Reading the interface of a minibinder against a cyclophilin-like domain

The target is a cyclophilin TM1367-like domain-containing protein from Alphaproteobacteria, and the sequence shown may be just one domain of it.

Target sequence: MKKYWISIDTLDFEITLRNTETAKKITQNLPLKGECQKWGKEFYFYTHLKIPLEETAKQVISFGEIAYWPAGDAIAIGYGKTPLSVRNEIRLADKCNIWAETKFDLNKLEGLLNPKIIMINNRQHNEN

Starting binder, 64 residues: MKKKKEKEKIMPDFFFRLIFNLAALLKIMSGTDGSDYTPEEREEVIKNILDDMYEDLMEFLKQQ

Backbone model:
């Protein structure tokens, strides 16, 4: 059984893939890493992947959903309000492909101070 | 020779975020964003985007 992980600096959390073309393309190109960017309660990083918008893409996501932004070639982890959010929604900059989800309490990302690196891998980064 | 002197290829993160936020702002103002914001919500979002852009600008200016 393959397991997949996102690390943001010192925090690792397991993700579960959805059965989507985006998930396949991302996992075929692991490991991925990039400089952590912040936009409201969202961390993201740019990739070199080119993955088209999927019919199921959405802009307002559920807590725990992990996204890929086709227009910016970025992977996004939204965990709360962004500048586009109203009420308590998690609203991304644009429609994004949802390719994974996590049961990890993403509110713990608020404890990170100026995180620098996001990585995605099929191995836990901080194991051992 | 040019490996270490690529002046015009590097766009600072500030400028990239500025372009990102400006595009979002223009979509919201033009009504082409596909949202169902009330007038009050739309005004709130515009202010939030402008505040984010202002903070980025001020931080950029401090680093000069």
């Amino acid at each position: 059984m393959k397991k997949y992980w996102i690390s943001i600096d010192t925090l690792d959390f397991e993700i579960t893939l959805r059965n989507t073309e985006t998930a396949k393309k991302i996992t075929q190109n692991l490991p991925l890493k990039g400089e952590c960017q912040k936009w409201g309660k969202e961390f993201y990083f740019y990739t070199h992947l080119k993955i088209p918008l999927e019919e199921t893409a959405k802009q307002v996501i559920s807590f725990g959903e992990i996204a890929y932004w086709p227009a910016g070639d970025a992977i996004a982890i939204g965990y709360g309000k962004t500048p586009l959010s109203v009420r308590n929604e998690i609203r991304l900059a644009d429609k994004c492909n949802i390719w994974a989800e996590t049961k990890f309490d993403l509110n713990k990302l608020e404890g990170l101070l100026n995180p620098k690196i996001i990585m995605i891998n099929n191995r836990q980064h901080n194991e051992n | 020779m040019k490996k270490k002197k690529e002046k015009e290829k590097i766009m600072p993160d500030f400028f990239f975020r500025l372009i990102f936020n400006l595009a979002a702002l223009l979509k919201i103002m033009s009504g082409t964003d596909g949202s169902d914001y009330t007038p009050e919500e739309r005004e709130e979002v515009i202010k939030n985007i402008l505040d984010d852009m202002y903070e980025d600008l001020m931080e950029f200016l401090k680093q000069q």

The target site combines strands bearing the aromatic residues W39, Y44, Y46 and W69 with a loop running through P83, L84, V86 and R87, with R91 nearby. The binder meets it with two helices and their connecting loop. All structures and outcomes here come from computation, with nothing measured in the lab. Each design is made from, and compared with, the best design so far, and substitutions always refer to the binder.

1. Problem: Is the Y37→W/N48→T variant a stronger binder? Solution: No, it is predicted to be weaker, and the starting design stays. Y37, in the binder's loop, hydrogen-bonds to target R91 and the backbone of target L84, and lies against target V86. N48, in helix 2, rests on target P83. The variant cannot be placed reliably, so its contacts are unknown. Tryptophan lacks tyrosine's hydroxyl, a possible cause, but threonine may share the blame.

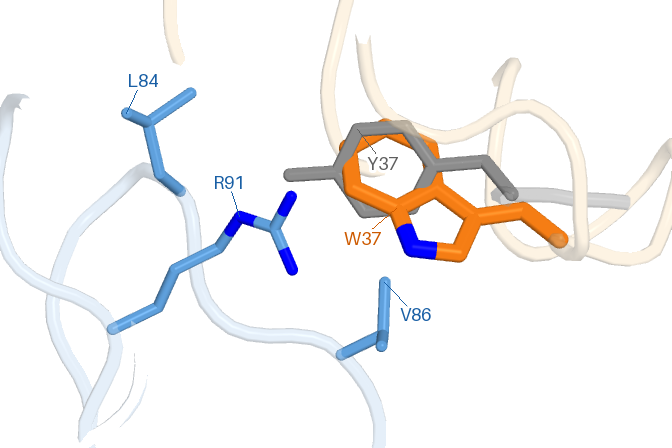
Y37→W near target L84, V86 and R91, with the old side chain gray, the new one orange and target residues blue. The close-ups each come from a single predicted structure, whose polar contacts are dashed; the text goes by what most predictions agree on, which may be fewer bonds.

2. Problem: What verdict would you give D33→H/E41→Y/I49→V for binding the target? Solution: Unfavourable; predicted binding goes down, and the substitutions are dropped. Binder loop residue D33 only grazes target Q59. In helix 2, E41 meets target V86 and forms a salt bridge with target R87, while I49 covers target L84. The substitutions remove that charge pair and shorten a hydrophobic side chain, but without a dependable model of the complex, no single cause stands out.

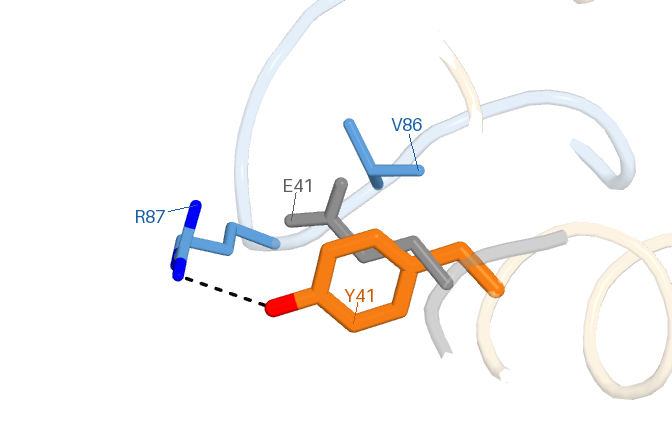
E41→Y beside target V86 and R87.

3. Problem: Could I28→V/D52→E weaken the interaction with the target? Solution: Unlikely; it is predicted to strengthen it, and both substitutions are kept. In helix 1, the shorter V28 gives up most of isoleucine's contact with target L84. In helix 2, E52 keeps aspartate's contact with target P83 and also reaches target W39, plausibly thanks to its extra methylene. Binder R17 gains a hydrogen bond to the backbone of target K38, so the benefit may be spread across the interface.

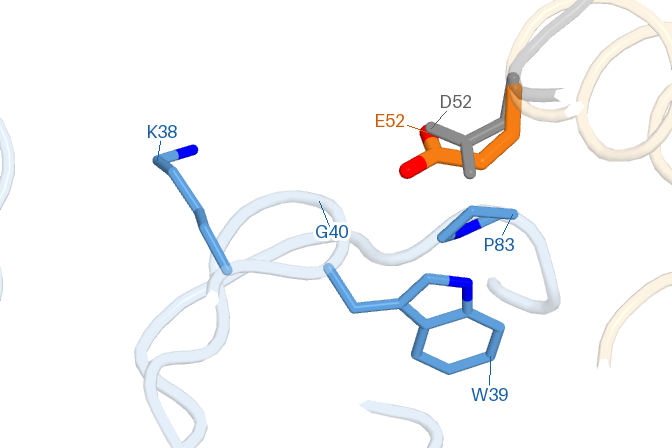
D52→E among target K38, W39, G40 and P83.

4. Problem: Does A24→V/R42→K/Y54→E make a stronger binder? Solution: Yes, stronger in the prediction, and it becomes the best design so far. A24, in helix 1, has no lasting target contact, whereas valine's two methyl groups reach target L84. Binder positions 42 and 54, in helix 2, make no regular contact before or after. Filling a small hydrophobic gap is the likeliest explanation, although valine is not tested alone.

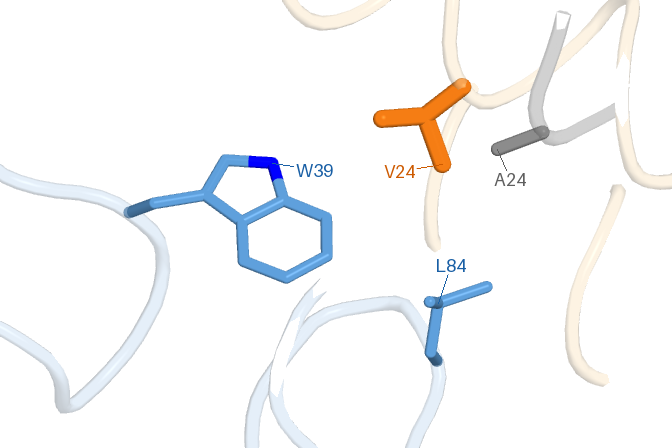
A24→V near target W39 and L84.

5. Problem: How would you rate R17→L/E44→H/I49→W for binding? Solution: Very unfavourable; predicted binding falls sharply, and the variant is discarded. Leucine cannot make the side-chain hydrogen bond that R17, in helix 1, offers the backbone of target K38. In helix 2, E44 has no regular contact and I49 lightly brushes target P83 and L84. No trustworthy arrangement emerges. Tryptophan may be too bulky beside that target loop, though this is only an inference.

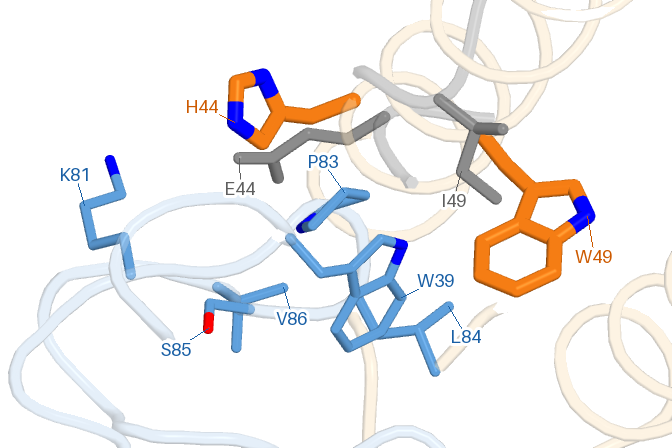
I49→W and E44→H with target W39, K81, P83, L84, S85 and V86.

6. Problem: Might F20→Y/Y37→W weaken the interaction? Solution: Yes, it likely does according to the prediction, so neither is kept. F20, in helix 1, nestles among target W39, W69 and A93; tyrosine loses W39, perhaps shifting to accommodate its hydroxyl. Binder W37 lies against target V86 and R91 but lacks the hydrogen bond to the backbone of target L84. Binder D33 gains a hydrogen bond to target Q59 and a salt bridge to target R91, apparently too little compensation.

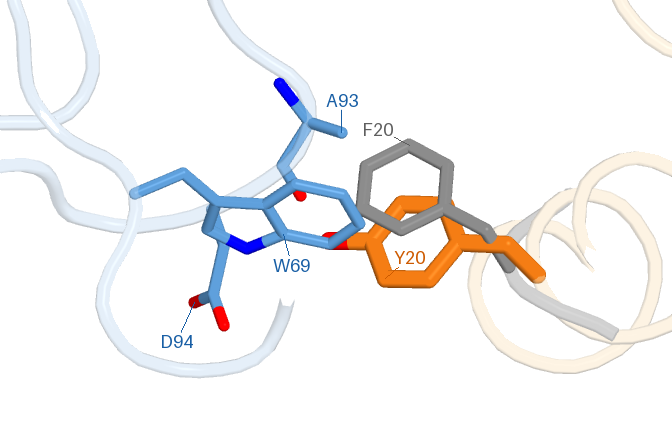
F20→Y near target W69, A93 and D94, with the old binder laid onto the new pose.

7. Problem: Is the Y37→M/V45→T variant a stronger binder? Solution: No, it is modelled as weaker and is set aside. Binder M37 touches target V86 and R91, but again the bond to the backbone of target L84 disappears, and again D33 picks up target Q59 and R91. T45, in helix 2, still meets target L84, though it brings a hydroxyl to a hydrophobic contact. Either substitution could cost binding, and nonpolar contact at 37 seems an incomplete replacement for tyrosine.

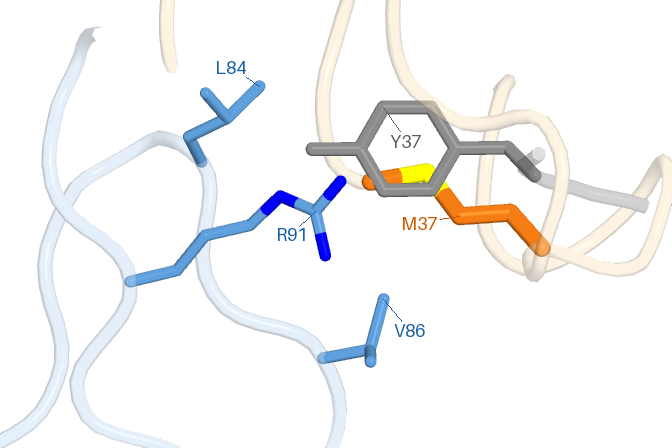
Y37→M beside target L84, V86 and R91.

8. Problem: What verdict would you give D33→I/E41→Q? Solution: Favourable; computed binding goes up, and both are carried forward. In the binder's loop, an aspartate that skims target Q59 becomes an isoleucine resting on target L84. Binder Q41 keeps the contact with target V86 but loses the salt bridge to target R87. Burying more of the target's leucine plausibly outweighs that loss, since exposed charge pairs compete with water and often contribute little.

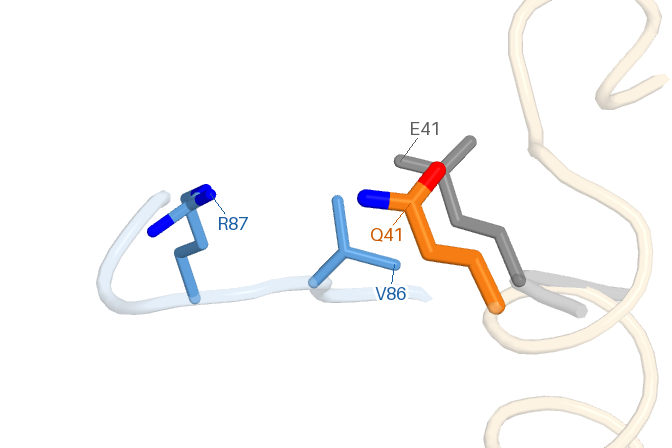
E41→Q next to target V86 and R87.

9. Problem: Could N21→S/V28→R/Q41→L weaken the interaction with the target? Solution: Yes, the prediction is that it weakens it greatly, and all are dropped. N21, in helix 1, hydrogen-bonds to target W39, which the shorter serine may not reach. Binder R28 introduces a long, charged side chain where valine sits near target L84, and L41 replaces the glutamine against target V86. The variant's position on the target is uncertain, so these remain suspects only.

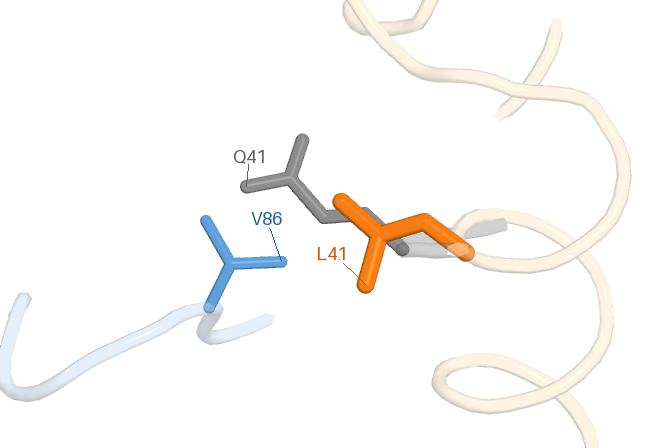
Q41→L near target V86, with the variant laid onto the earlier design's pose.

10. Problem: Does R17→A/Q41→E give a stronger binder? Solution: No, it is expected to bind about as well, and the best design so far stands. Binder A17 loses the hydrogen bond to the backbone of target K38, while E41 restores the salt bridge to target R87 and still touches target V86. The effects may cancel, or both may be small. Either way, the R17 bond appears dispensable here.

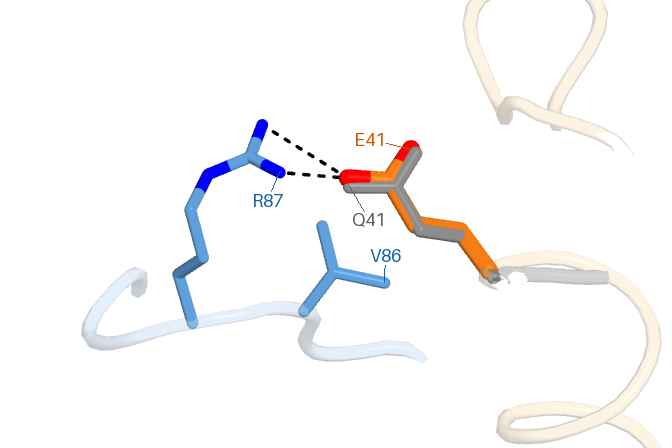
Q41→E beside target V86 and R87.

11. Problem: How would you judge V24→M/N48→Y for binding the target? Solution: Strongly unfavourable; modelled binding drops a long way, and the pair is rejected. Binder V24 now fits against both target W39 and L84, and N48 lies on target P83. Both replacements are larger, and the complex no longer settles into a credible arrangement. Crowding at either position is a reasonable guess.

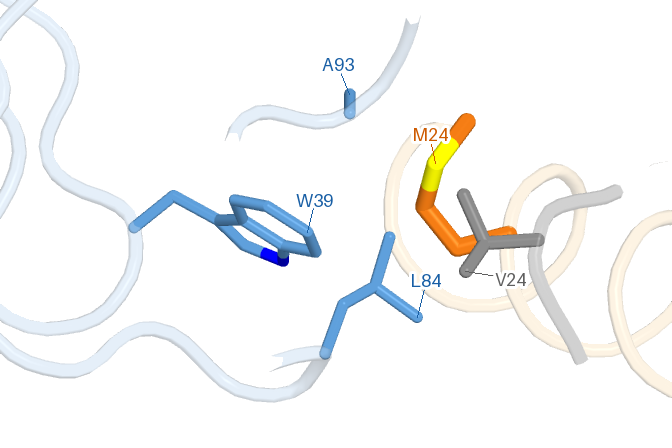
V24→M among target W39, L84 and A93.

12. Problem: Might V45→L/I49→L weaken the interaction? Solution: Yes, it is predicted to weaken it severely, so both are left behind. One turn apart on helix 2, V45 touches target L84 and I49 touches target P83. Leucine is hydrophobic too, but it branches one carbon farther from the backbone. The variant has no reliable placement, which hints that shape matters at one or both positions.

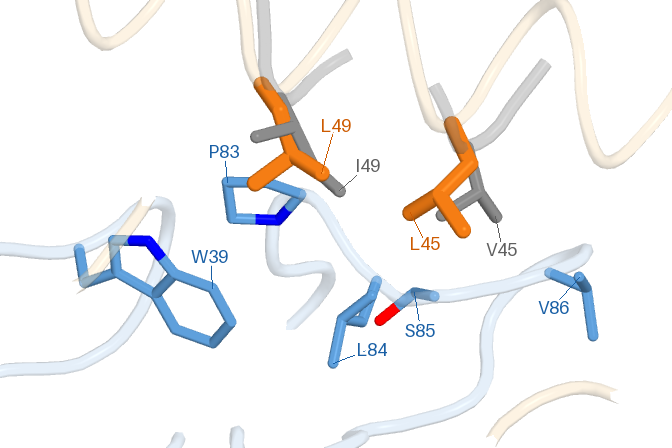
V45→L and I49→L with target W39, P83, L84, S85 and V86.

13. Problem: Is the Y37→F/V45→E variant a stronger binder? Solution: No, it is computed to be much weaker and is not kept. Phenylalanine removes the hydroxyl with which binder Y37 can bond to the backbone of target L84. Glutamate puts a charge where binder V45 meets that leucine's side chain. Both could be costly, and the model is too uncertain to tell them apart.

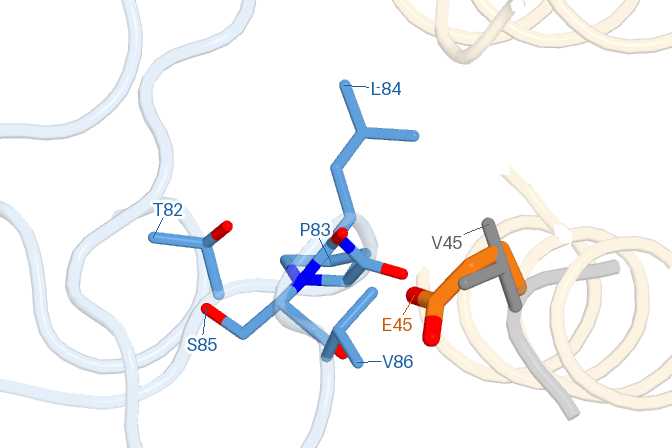
V45→E along target T82, P83, L84, S85 and V86.

14. Problem: What verdict would you give F16→H/D56→N? Solution: Favourable; predicted binding rises, making this the best design so far. F16, in helix 1, touches target Y46 in the starting design but by now has no lasting contact. Histidine lies against target Q37, Y44 and Y46 and hydrogen-bonds to Q37 and Y46. A ring with polar nitrogens seems well suited to this aromatic yet polar patch. Position 56, in helix 2, has no regular contact either way, and binder R17 loses its bond to target K38, so H16 is the probable source of the gain.

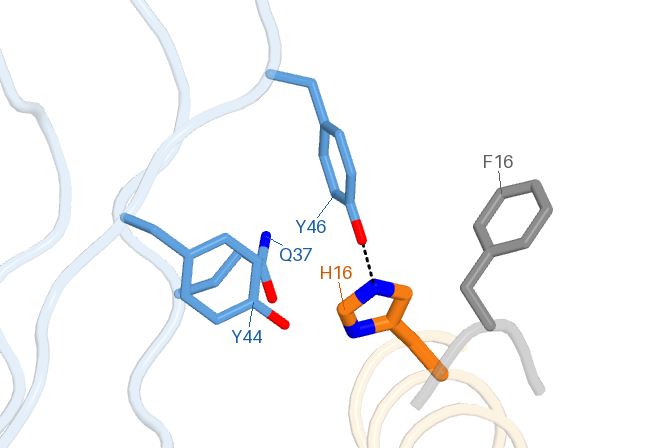
F16→H among target Q37, Y44 and Y46.

15. Problem: Could F15→M/S35→P/Y37→F weaken the interaction with the target? Solution: Yes, and by a wide margin in the prediction, so none is retained. Binder positions 15, in helix 1, and 35, in the loop, have no regular contact before or after. Binder F37 still touches target V86 and R91 but loses the bond to the backbone of target L84. Binder D36 also loses a salt bridge with target R91. The missing hydroxyl fits the other results at 37, though proline may also distort the loop.

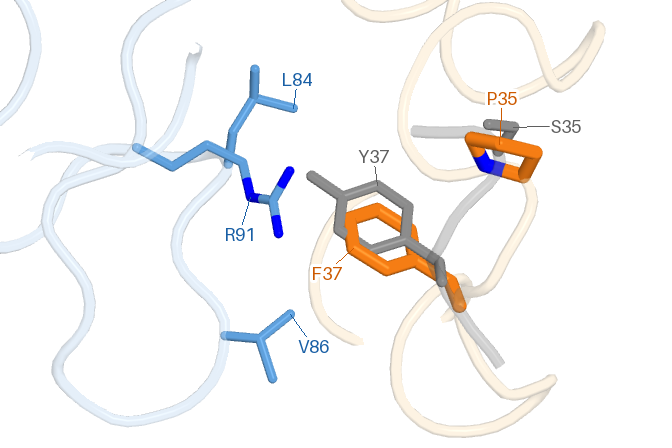
Y37→F and S35→P near target L84, V86 and R91.

16. Problem: Is the V28→S/E52→D variant a stronger binder? Solution: No, it is predicted to be far weaker, and it is dropped. Binder S28 grazes target L84 much as valine does, and D52 touches target P83 as glutamate does. These contacts do not explain the loss. Serine is more polar and aspartate shorter, and both are poor helix formers, but the cause remains open.

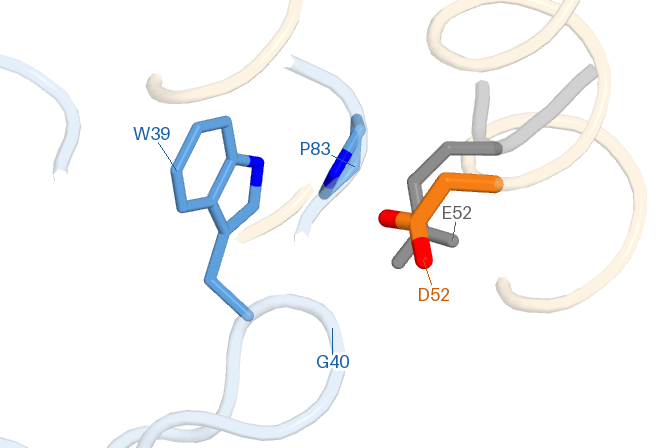
E52→D near target W39, G40 and P83.

17. Problem: How would you rate G34→V/Q41→E for binding? Solution: Unfavourable; expected binding goes down, and the best design so far stays. Binder G34 has no regular contact, while V34 reaches target R91. Binder E41 keeps target V86 and regains the salt bridge to target R87. Binder Y37 adds hydrogen bonds to target E89 and R91, but D36 loses its salt bridge to R91. Since Q41→E is part of a neutral pair in design 10, suspicion falls on replacing the flexible loop glycine, without proof.

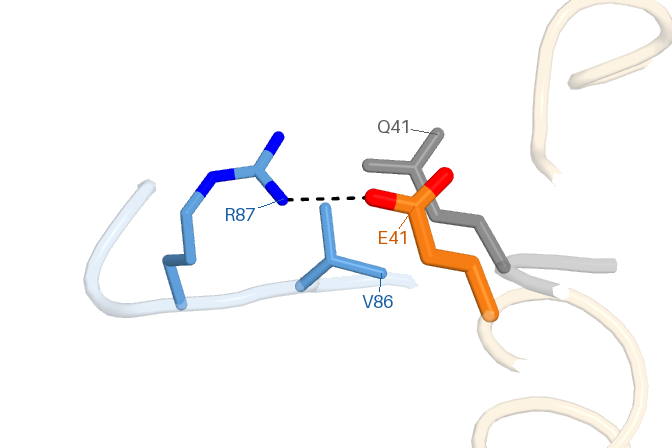
Q41→E alongside target V86 and R87.

The best design overall is design 14, carrying F16→H/A24→V/I28→V/D33→I/E41→Q/R42→K/D52→E/Y54→E/D56→N. It is predicted to bind far better than the start, with a confidently modelled interface.

Final sequence: MKKKKEKEKIMPDFFHRLIFNLAVLLKVMSGTIGSDYTPEQKEEVIKNILDEMEENLMEFLKQQ

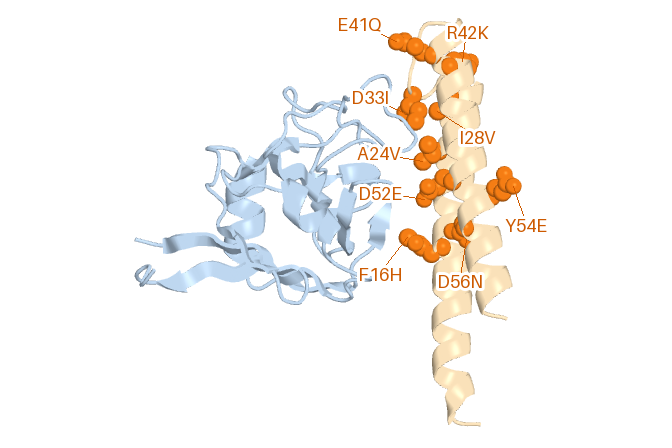
The whole final complex, with the target pale blue, the binder pale orange and side chains that differ from the start as orange spheres.

What does this target want from a binder? The predictions favour compact hydrophobic side chains around target L84, supplied by binder V24, I33 and V45, while N48, I49 and E52 cover target P83. On the target's strands, they favour phenylalanine at binder position 20 against W39, Y44, W69 and A93, asparagine at 21 bonding to W39, and histidine at 16 bonding to Q37 and Y46. In the binder's loop they favour tyrosine at 37, which bonds to the backbone of target L84 and rests against V86 and R91, with binder D36 pairing with R91. Binder Q41 covers target V86, and a salt bridge to target R87 appears optional.

The predictions disfavour designs that replace binder Y37, enlarge V24, reshape V45 or I49, put polar groups at 28 or 45, or restrict the loop at 34 or 35. Because every substitution is tested alongside others, these are recurring or plausible patterns rather than isolated effects.